# Sequence changes in a minibinder against an Enterococcus phage head-tail adaptor

The target, a phage head-tail adaptor from Enterococcus, had the sequence: MDRIRETFNDGVMYYGRNKDILSDKKKIIGKEFAKEGKLFFRELSIRDQDYRVADGIGKVVDMKIKTVYPPSFKKVAKHNLVGKIDGSIYEVFKVDHDSNYLYFYLTKVGECSGE

The starting binder, a helical miniprotein of 83 residues, had the sequence: PSKKERKKIIRKFKRALKFATENFEMYKKDYKEYMKELKAGDPNSKKVRKEIRELIENGKITMERLKNNIKNVKEDFIEKMRQ

The two are predicted to dock like this:
């Protein structure tokens, strides 16, 4: 059987959720990214079907990535996920999987400061 | 390649090697933890035994692919430096 050569060295996504920052008076004064983990990825081509699915739920697919599916990710809540890639902030609007891999569909929602 | 091009290739290699190595180690750790959790369930049930068998096979394949990713990064670097 030929072994298909595949790498996951296009980048790293730090994933997690935004948490509200509260003042001493319990007022929301901002948001901060609360990292829950990281996944190394290979960037995938976005197909016409991906655009149509995103359009159907009011999203723009800006990036599609593939990662290995670590068992620790099975415990991660998939709703309201945020991804940070190379200083850009993405909403994860769809997560799909097979036995070995995860597929993330991302819409860009902002930029981080240079940290 | 020029000095400037060599420096760029070296930076890309170091980044790619770092990512591939960290990915392999992260998967290896998480795979061990998942296999431990799955075996602690009802290991004698037919469903669990099937899942364990499939995970062992898929885990071996995935680890071989991740080790090959490291090798491929090194080979690509060597090929680019021989230009």
């Amino acid at each position: 059987m030929d072994r298909i050569r595949e790498t996951f060295n296009d980048g790293v996504m730090y994933y997690g959720r935004n948490k509200d920052i509260l003042s001493d008076k319990k007022k929301i004064i901002g948001k901060e990214f609360a990292k829950e983990g990281k996944l190394f990825f290979r960037e995938l081509s976005i197909r016409d079907q991906d655009y149509r699915v995103a359009d159907g739920i009011g999203k723009v697919v800006d990036m599609k990535i593939k990662t290995v599916y670590p068992p620790s990710f099975k415990k991660v809540a998939k709703h309201n996920l945020v991804g940070k890639i190379d200083g850009s902030i993405y909403e994860v609007f769809k997560v799909d999987h097979d036995s070995n891999y995860l597929y993330f569909y991302l819409t860009k929602v902002g930029e981080c400061s240079g940290e | 390649p020029s000095k400037k091009e060599r420096k760029k290739i070296i930076r890309k290699f170091k980044r790619a090697l770092k990512f591939a190595t960290e990915n392999f180690e992260m998967y290896k750790k998480d795979y061990k933890e998942y296999m431990k959790e799955l075996k602690a369930g009802d290991p004698n049930s037919k469903k669990v035994r099937k899942e364990i068998r499939e995970l062992i096979e898929n885990g071996k394949i995935t680890m071989e692919r991740l080790k090959n990713n490291i090798k491929n990064v090194k080979e690509d670097f060597i090929e680019k430096m021989r230009q």

The starting binder met the target through helix 1. Its Phe19, Glu22, Asn23 and Met26 gathered around target Phe40, on a strand, while its Tyr27, Asp30 and Tyr34 reached target Val68, Ser72 and Pro71, respectively. Salt bridges flanked this patch, joining binder Arg15 to target Asp86 and binder Glu37 to target Lys75.

No binder was made or assayed; all structures and binding effects are computed predictions. Each mutant was compared with the parent sequence, meaning the best design at that point.

## 1. R15N

The R15N mutant was predicted to bind less tightly than the parent sequence. Binder Arg15, on helix 1, had paired with target Asp86, and the shorter, neutral asparagine could not form that salt bridge. Its loss may explain why the mutant could not be placed reliably on the target. Arg15 was retained.

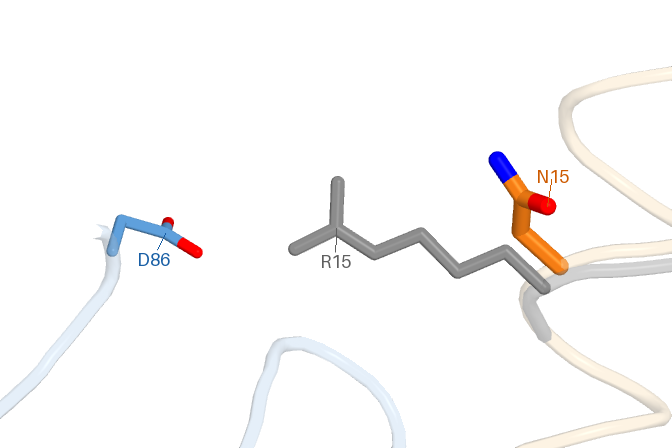
R15N near target Asp86, with the old side chain in gray, the new one in orange and the target residue in blue. These views use one predicted model apiece and draw its polar contacts as dashes; the description keeps to bonds found in a majority of the models.

## 2. N58D

The N58D mutant bound far better in the model and became the parent sequence. On binder helix 2, Asn58 had lacked a stable partner, whereas Asp58 grazed target Ser99 and Asn100. Binder Tyr27 moved from target Val68 to Pro71, and binder Leu55 and Thr62 came to rest against target Lys74 and Val68, respectively. The gain may have owed more to this wider engagement of helix 2 than to the carboxylate's own light contact.

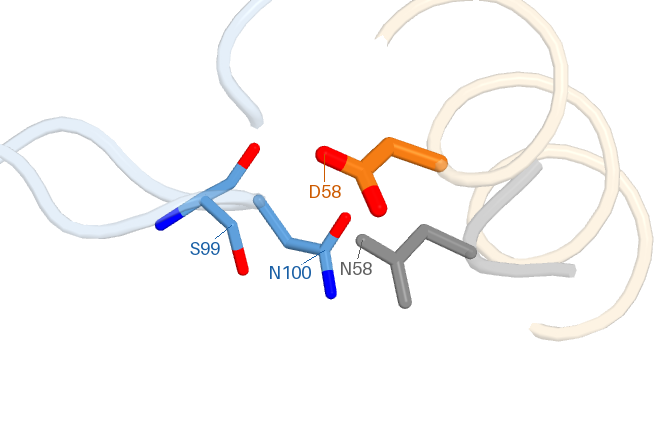
N58D beside target Ser99 and Asn100.

## 3. N23F+N69D

With N23F+N69D, recognition of the target was expected to deteriorate. On binder helix 1, Phe23 reached target Phe8 and Val68 as well as Phe40, which the asparagine had already touched. On helix 2, Asp69 stayed against target Thr7 but lost the hydrogen bond to target Asn9. The binder also shifted, and its Leu55 left target Lys74. The added hydrophobic contact apparently brought no net benefit, and the pair was not kept.

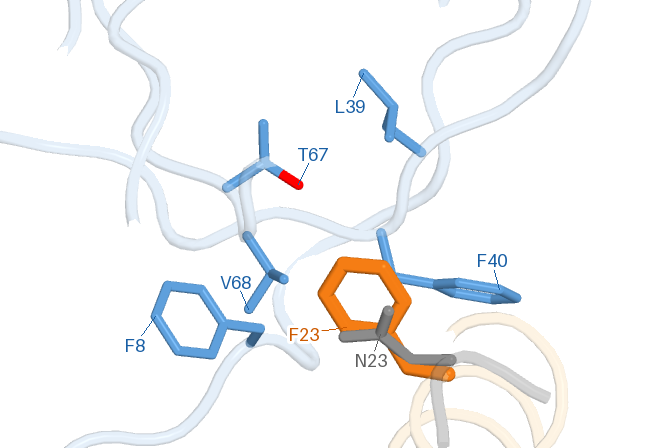
N23F among target Phe8, Leu39, Phe40, Thr67 and Val68.

## 4. D30R+N69S

The sequence containing D30R+N69S was computed to bind far more loosely and was discarded. Binder Asp30 had lain against target Pro71 and hydrogen-bonded to Ser72, while binder Asn69 had touched target Thr7 and bonded to Asn9. No dependable complex emerged for the mutant. A long cation at position 30 and a shortened side chain at 69 could each have disrupted these polar contacts.

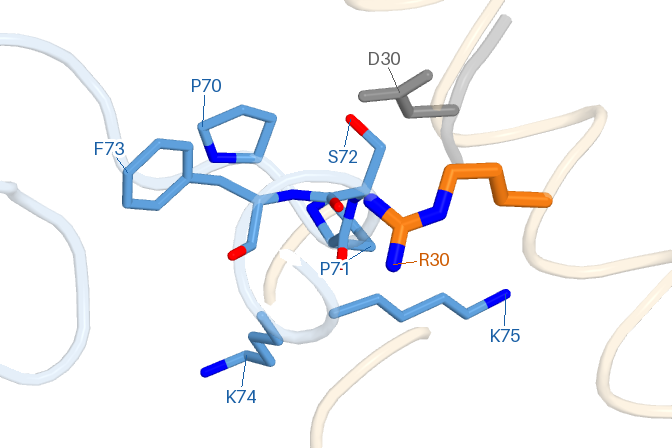
D30R laid onto the earlier design's pose, beside the target stretch from Pro70 to Lys75.

## 5. N23F

For N23F alone, the predicted effect on binding was a large decrease, so the parent sequence stood. Binder Phe23 again extended the contact at target Phe40 to Phe8 and Val68, and binder Leu55 again lost target Lys74. An aromatic ring seemed chemically suited to this hydrophobic patch, and the contacts did not account for so large a penalty.

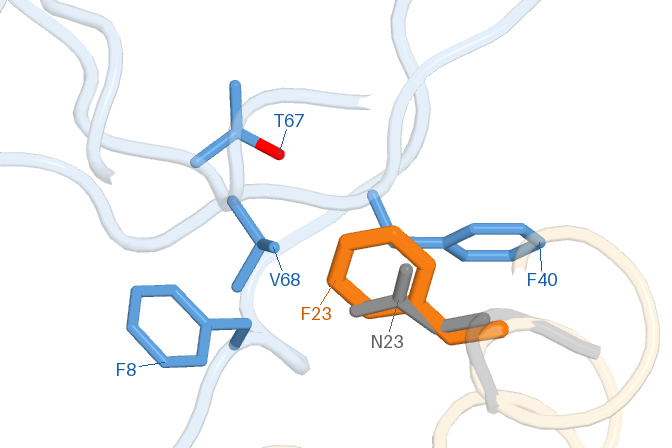
N23F with target Phe8, Phe40, Thr67 and Val68.

## 6. K8R+N23F

Once K8R+N23F was introduced, the modelled interaction weakened greatly. Binder Lys8, early in helix 1, had made no lasting target contact, and arginine preserved its charge; binder Asn23 had rested on target Phe40. The mutant's position on the target was uncertain. Since N23F alone had been costly, the simplest reading was that K8R failed to rescue it. The mutant was set aside.

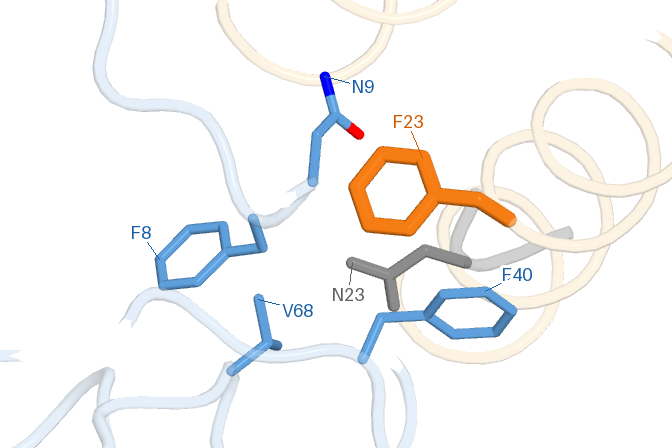
N23F near target Phe8, Asn9, Phe40 and Val68.

## 7. E57K

Taken alone, E57K was predicted to make binding much less tight. Binder Glu57, on helix 2, had no steady partner on the target, yet reversing its charge left no trustworthy binding arrangement. An electrostatic effect on an already lysine-rich binder was possible, but direct contacts offered no explanation. Glu57 was retained.

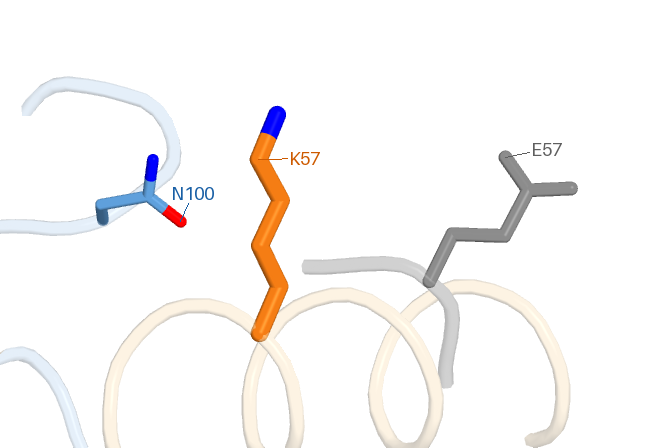
E57K laid onto the earlier design's pose, with target Asn100.

## 8. E79D

The E79D mutant bound far worse in the prediction and did not replace the parent sequence. Binder Glu79, near the end of helix 2, had not engaged the target consistently, and aspartate merely shortened it by a methylene group. The complex nevertheless could not be modelled with confidence, a result the contacts left unexplained.

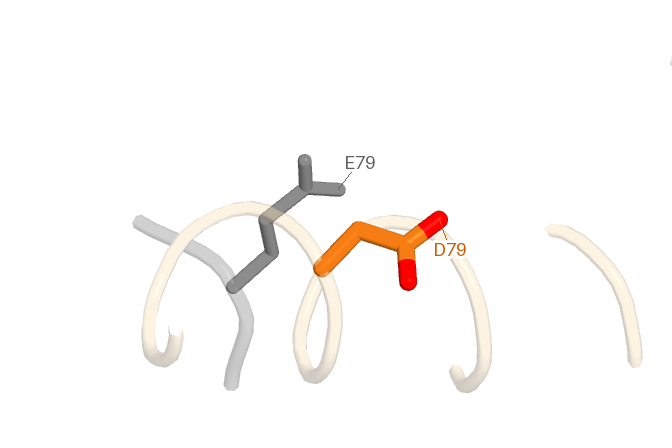
E79D, with no target residue close enough to be drawn.

## 9. T62Y+L66G

Recognition was expected to deteriorate sharply with T62Y+L66G. Binder Thr62 and Leu66, a turn apart on helix 2, had both pressed against target Val68, and the threonine had hydrogen-bonded to target Asn100. The mutant found no well-defined placement. Tyrosine may have been too bulky, while glycine removed a hydrophobic side chain and may have loosened the helix. Neither change was carried forward.

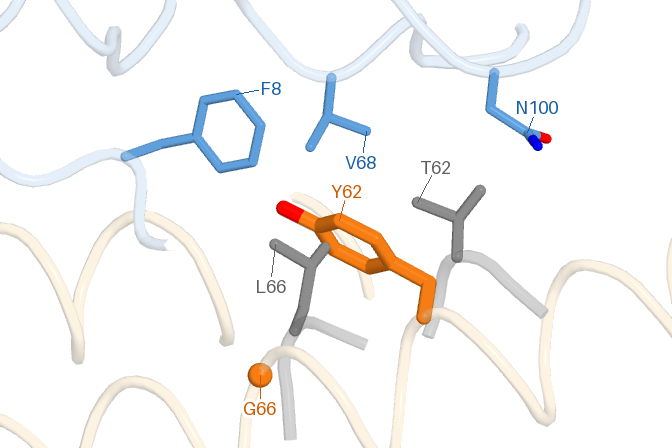
T62Y+L66G near target Phe8, Val68 and Asn100.

## 10. N23F+R65V

The sequence containing N23F+R65V was computed to bind far more tightly and became the parent sequence, with N58D still in place. On helix 2, binder Arg65 had hydrogen-bonded to target Tyr101; Val65 instead made nonpolar contact with target Tyr101 and Phe8. Binder Phe23 once more spread from target Phe40 to Phe8 and Val68. Binder Leu55 moved from target Lys74 to Pro71, binder Ile61 met target Asn100, and binder Asn69 bonded to the backbone of target Phe8.

Phe23 had touched the same residues when it was harmful, so its value evidently depended on its surroundings. Replacing the long, charged arginine may have let both helices close around target Phe8. R65V was not tried alone, however, and the gain belonged to the pair.

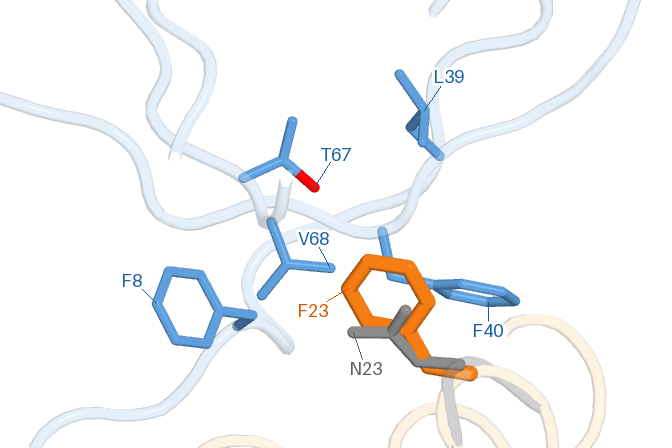
N23F among target Phe8, Leu39, Phe40, Thr67 and Val68.

## 11. V65D+N72D

The predicted effect of V65D+N72D was a large decrease in binding, and neither change was kept. Binder Asp65 hydrogen-bonded to target Tyr101 but gave up the valine's packing against that ring and Phe8. Further along helix 2, Asp72 formed a salt bridge with target Arg5 but lost the asparagine's bond to the backbone of target Glu6. Binder Ala16, Phe19 and Ile61 also lost target Asn9, Gly11 and Asn100, respectively. Placing a charge against an aromatic patch was one plausible cost.

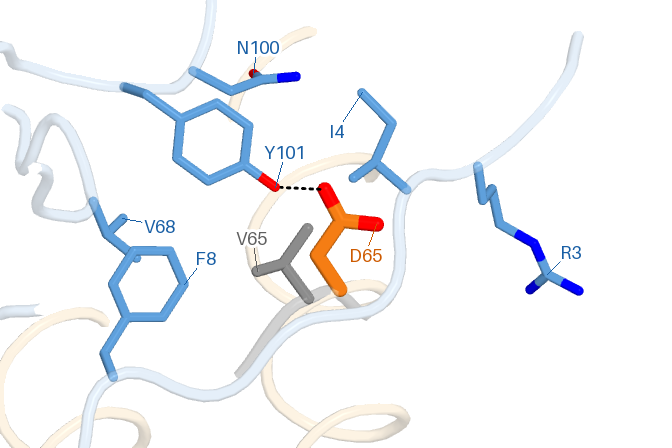
V65D with target Arg3, Ile4, Phe8, Val68, Asn100 and Tyr101.

## 12. N69D+E79D

Once N69D+E79D was introduced, the modelled interaction strengthened, and both changes entered the parent sequence. Binder Asp69 kept target Thr7 and the bond to the Phe8 backbone, although it no longer packed against Phe8 or bonded to Asn9. Binder Glu79 had by now acquired a salt bridge to target Arg5, which Asp79 preserved, and binder Tyr34 gained contact with target Ser72.

Extra negative charge may have suited the target segment carrying Arg3 and Arg5. Both changes had appeared in poorer mutants of an earlier parent sequence, so the benefit probably depended on their pairing or on the remodelled interface.

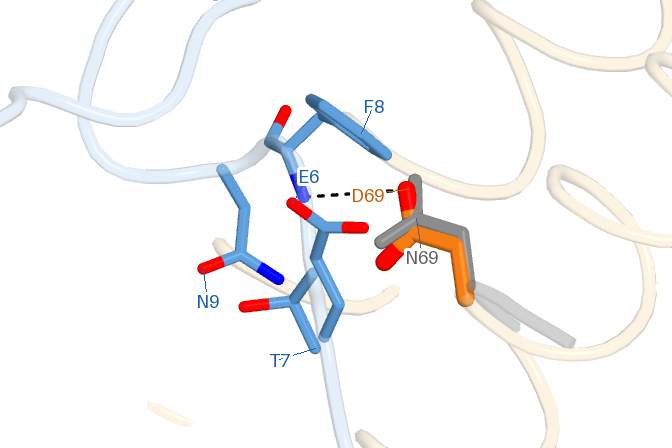
N69D alongside target Glu6, Thr7, Phe8 and Asn9.

## 13. Y34H+N72F

The Y34H+N72F mutant was predicted to bind much less tightly and was discarded. On helix 1, binder Tyr34 had covered target Pro71, Ser72 and Lys75. Binder Asn72 had lain against target Arg5 and hydrogen-bonded to Arg3 and the Glu6 backbone. Histidine offered less surface and the phenylalanine ring could not replace those bonds, so either change may explain why no reliable complex was obtained.

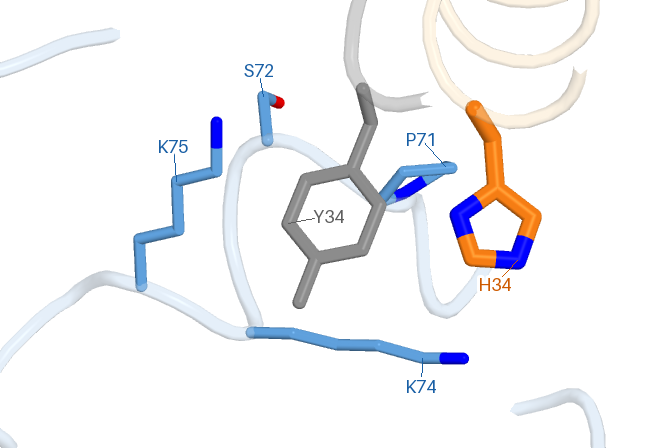
Y34H near target Pro71, Ser72, Lys74 and Lys75.

## 14. A16I+Y31D

The A16I+Y31D mutant bound far worse in the model and was not kept. On helix 1, binder Ala16 had sat against target Asn9, while binder Tyr31 had only brushed target Pro71. The mutant's binding mode was unresolved. Isoleucine may have crowded a space suited to a methyl group, or exchanging a ring for a charge may have disturbed the binder's own packing.

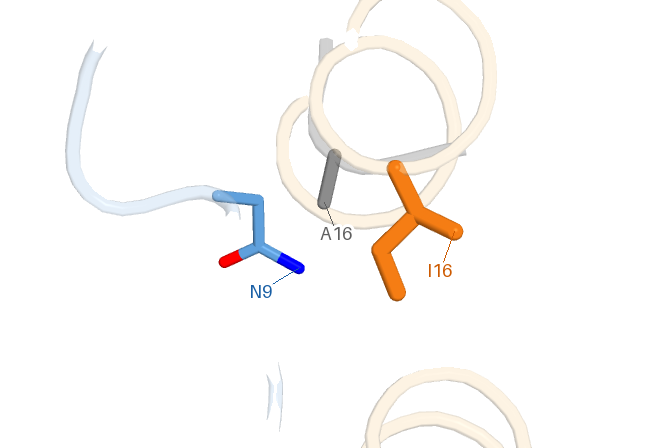
A16I laid onto the earlier design's pose, beside target Asn9.

## 15. R15L+E22M

With R15L+E22M, recognition was expected to deteriorate markedly. Binder Arg15 had been hydrogen-bonded to the backbone of target Asn9, whereas Leu15 found no lasting partner. Also on helix 1, Met22 preserved the glutamate's contact with target Phe40 but not its salt bridge to target Lys38. Hydrophobic side chains apparently could not substitute for these polar interactions, and the parent sequence stood.

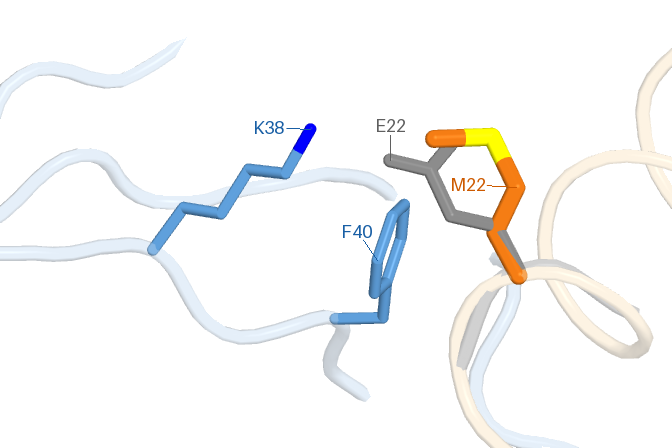
E22M beside target Lys38 and Phe40.

## 16. N72V+V73I

The sequence containing N72V+V73I was computed to bind far more loosely and was set aside. Binder Val72 lay against target Arg5 and Thr7 but lacked the asparagine's hydrogen bonds to Arg3 and the Glu6 backbone. Binder Val73 had skimmed target Thr7 and Asn9, and Ile73 skimmed only the latter. Binder Glu75 also lost its salt bridges to target Arg3 and Arg5, and binder Tyr34 lost target Ser72. The unravelling of the polar network on helix 2 was the likeliest cause.

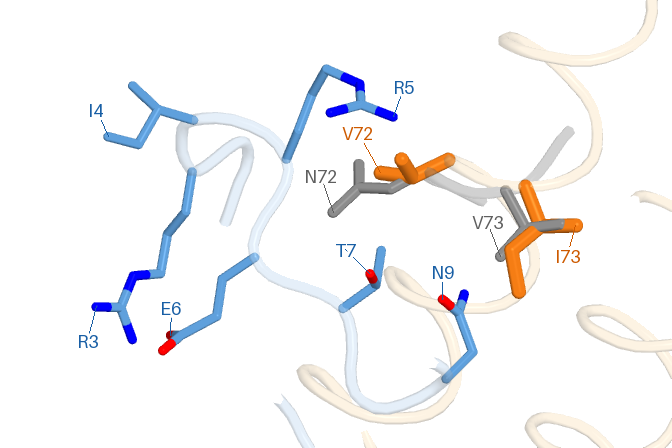
N72V+V73I near target Arg3, Ile4, Arg5, Glu6, Thr7 and Asn9.

## 17. R15Y+E22I

For R15Y+E22I, the prediction was a large decrease in binding, and neither change was kept. The mutant, which could not be positioned with confidence, lacked the binder side chains that had bonded to the target's Asn9 backbone and paired with its Lys38. As with R15L+E22M, this suggested that at least one of these charged residues mattered, without showing which.

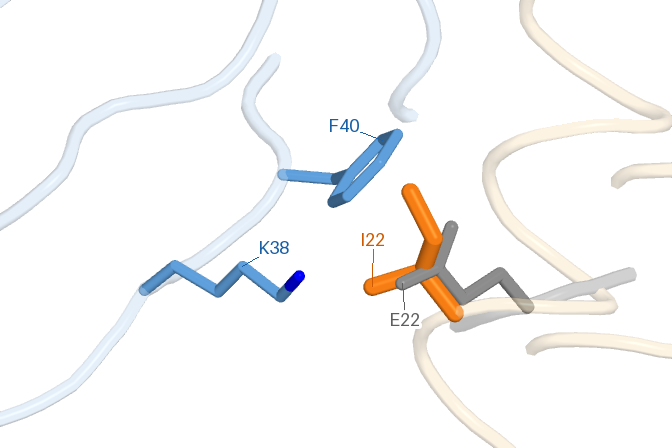
E22I beside target Lys38 and Phe40.

## 18. E64Q

Once E64Q was introduced, the modelled interaction weakened greatly, leaving no convincing bound arrangement. Binder Glu64, on helix 2, had made no persistent target contact, so the interface did not explain the loss. Like E57K, the change removed an acidic group from this helix, which raised the possibility of a charge effect. Glu64 was retained.

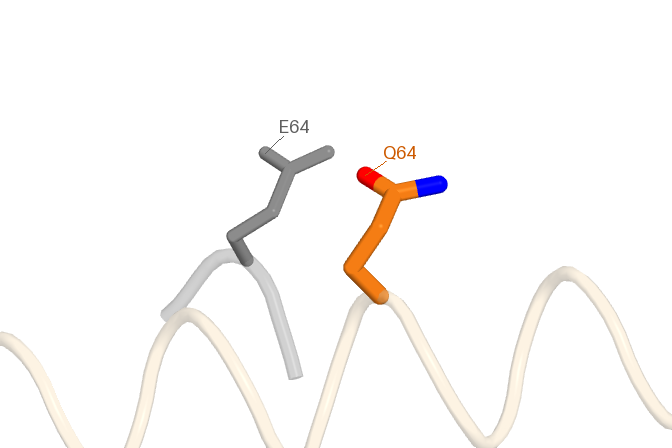
E64Q laid onto the earlier design's pose, with no target residue close enough to be drawn.

## The resulting design and the target's preferences

The best design was the mutant of section 12, which carried N23F+N58D+R65V+N69D+E79D relative to the start. It was predicted to bind far better than the starting binder, and its interface was modelled with confidence.

Its sequence was: PSKKERKKIIRKFKRALKFATEFFEMYKKDYKEYMKELKAGDPNSKKVRKEIRELIEDGKITMEVLKNDIKNVKEDFIDKMRQ

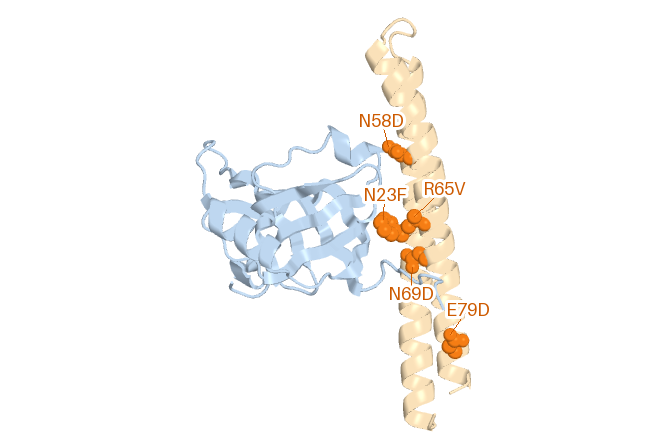
The whole final complex, with the target in pale blue, the binder in pale orange and the side chains that differ from the start as orange spheres.

The predictions favored a hydrophobic center built from both binder helices over target Phe8, Phe40, Val68 and Tyr101. Binder Phe19, Phe23, Met26, Val65 and Leu66 supplied it, with Thr62 adding a hydrogen bond to target Asn100 and Asp58 preferred over asparagine nearby. Phe23 was favored only alongside Val65.

Around this center, the predictions favored matched polar groups. On helix 1, binder Arg15 bonded to the target's Asn9 backbone, and acidic side chains at binder positions 22, 30 and 37 met target Lys38, Ser72 and Lys75. The rings of binder Tyr27 and Tyr34 covered target Pro71, and the small binder Ala16 fitted against target Asn9. On helix 2, binder Asp69 and Asn72 bonded to the target backbone, while binder Glu75 paired with target Arg3 and Arg5, and binder Asp79 with Arg5.

The predictions disfavored mutants that made binder positions 15, 22 or 72 hydrophobic, put aspartate at 65, reversed the charge at 30, or greatly altered side-chain size at 16, 62 or 66, although all of that evidence came from paired changes. They also disfavored removing the acidic groups at binder positions 57 and 64, even though neither steadily touched the target.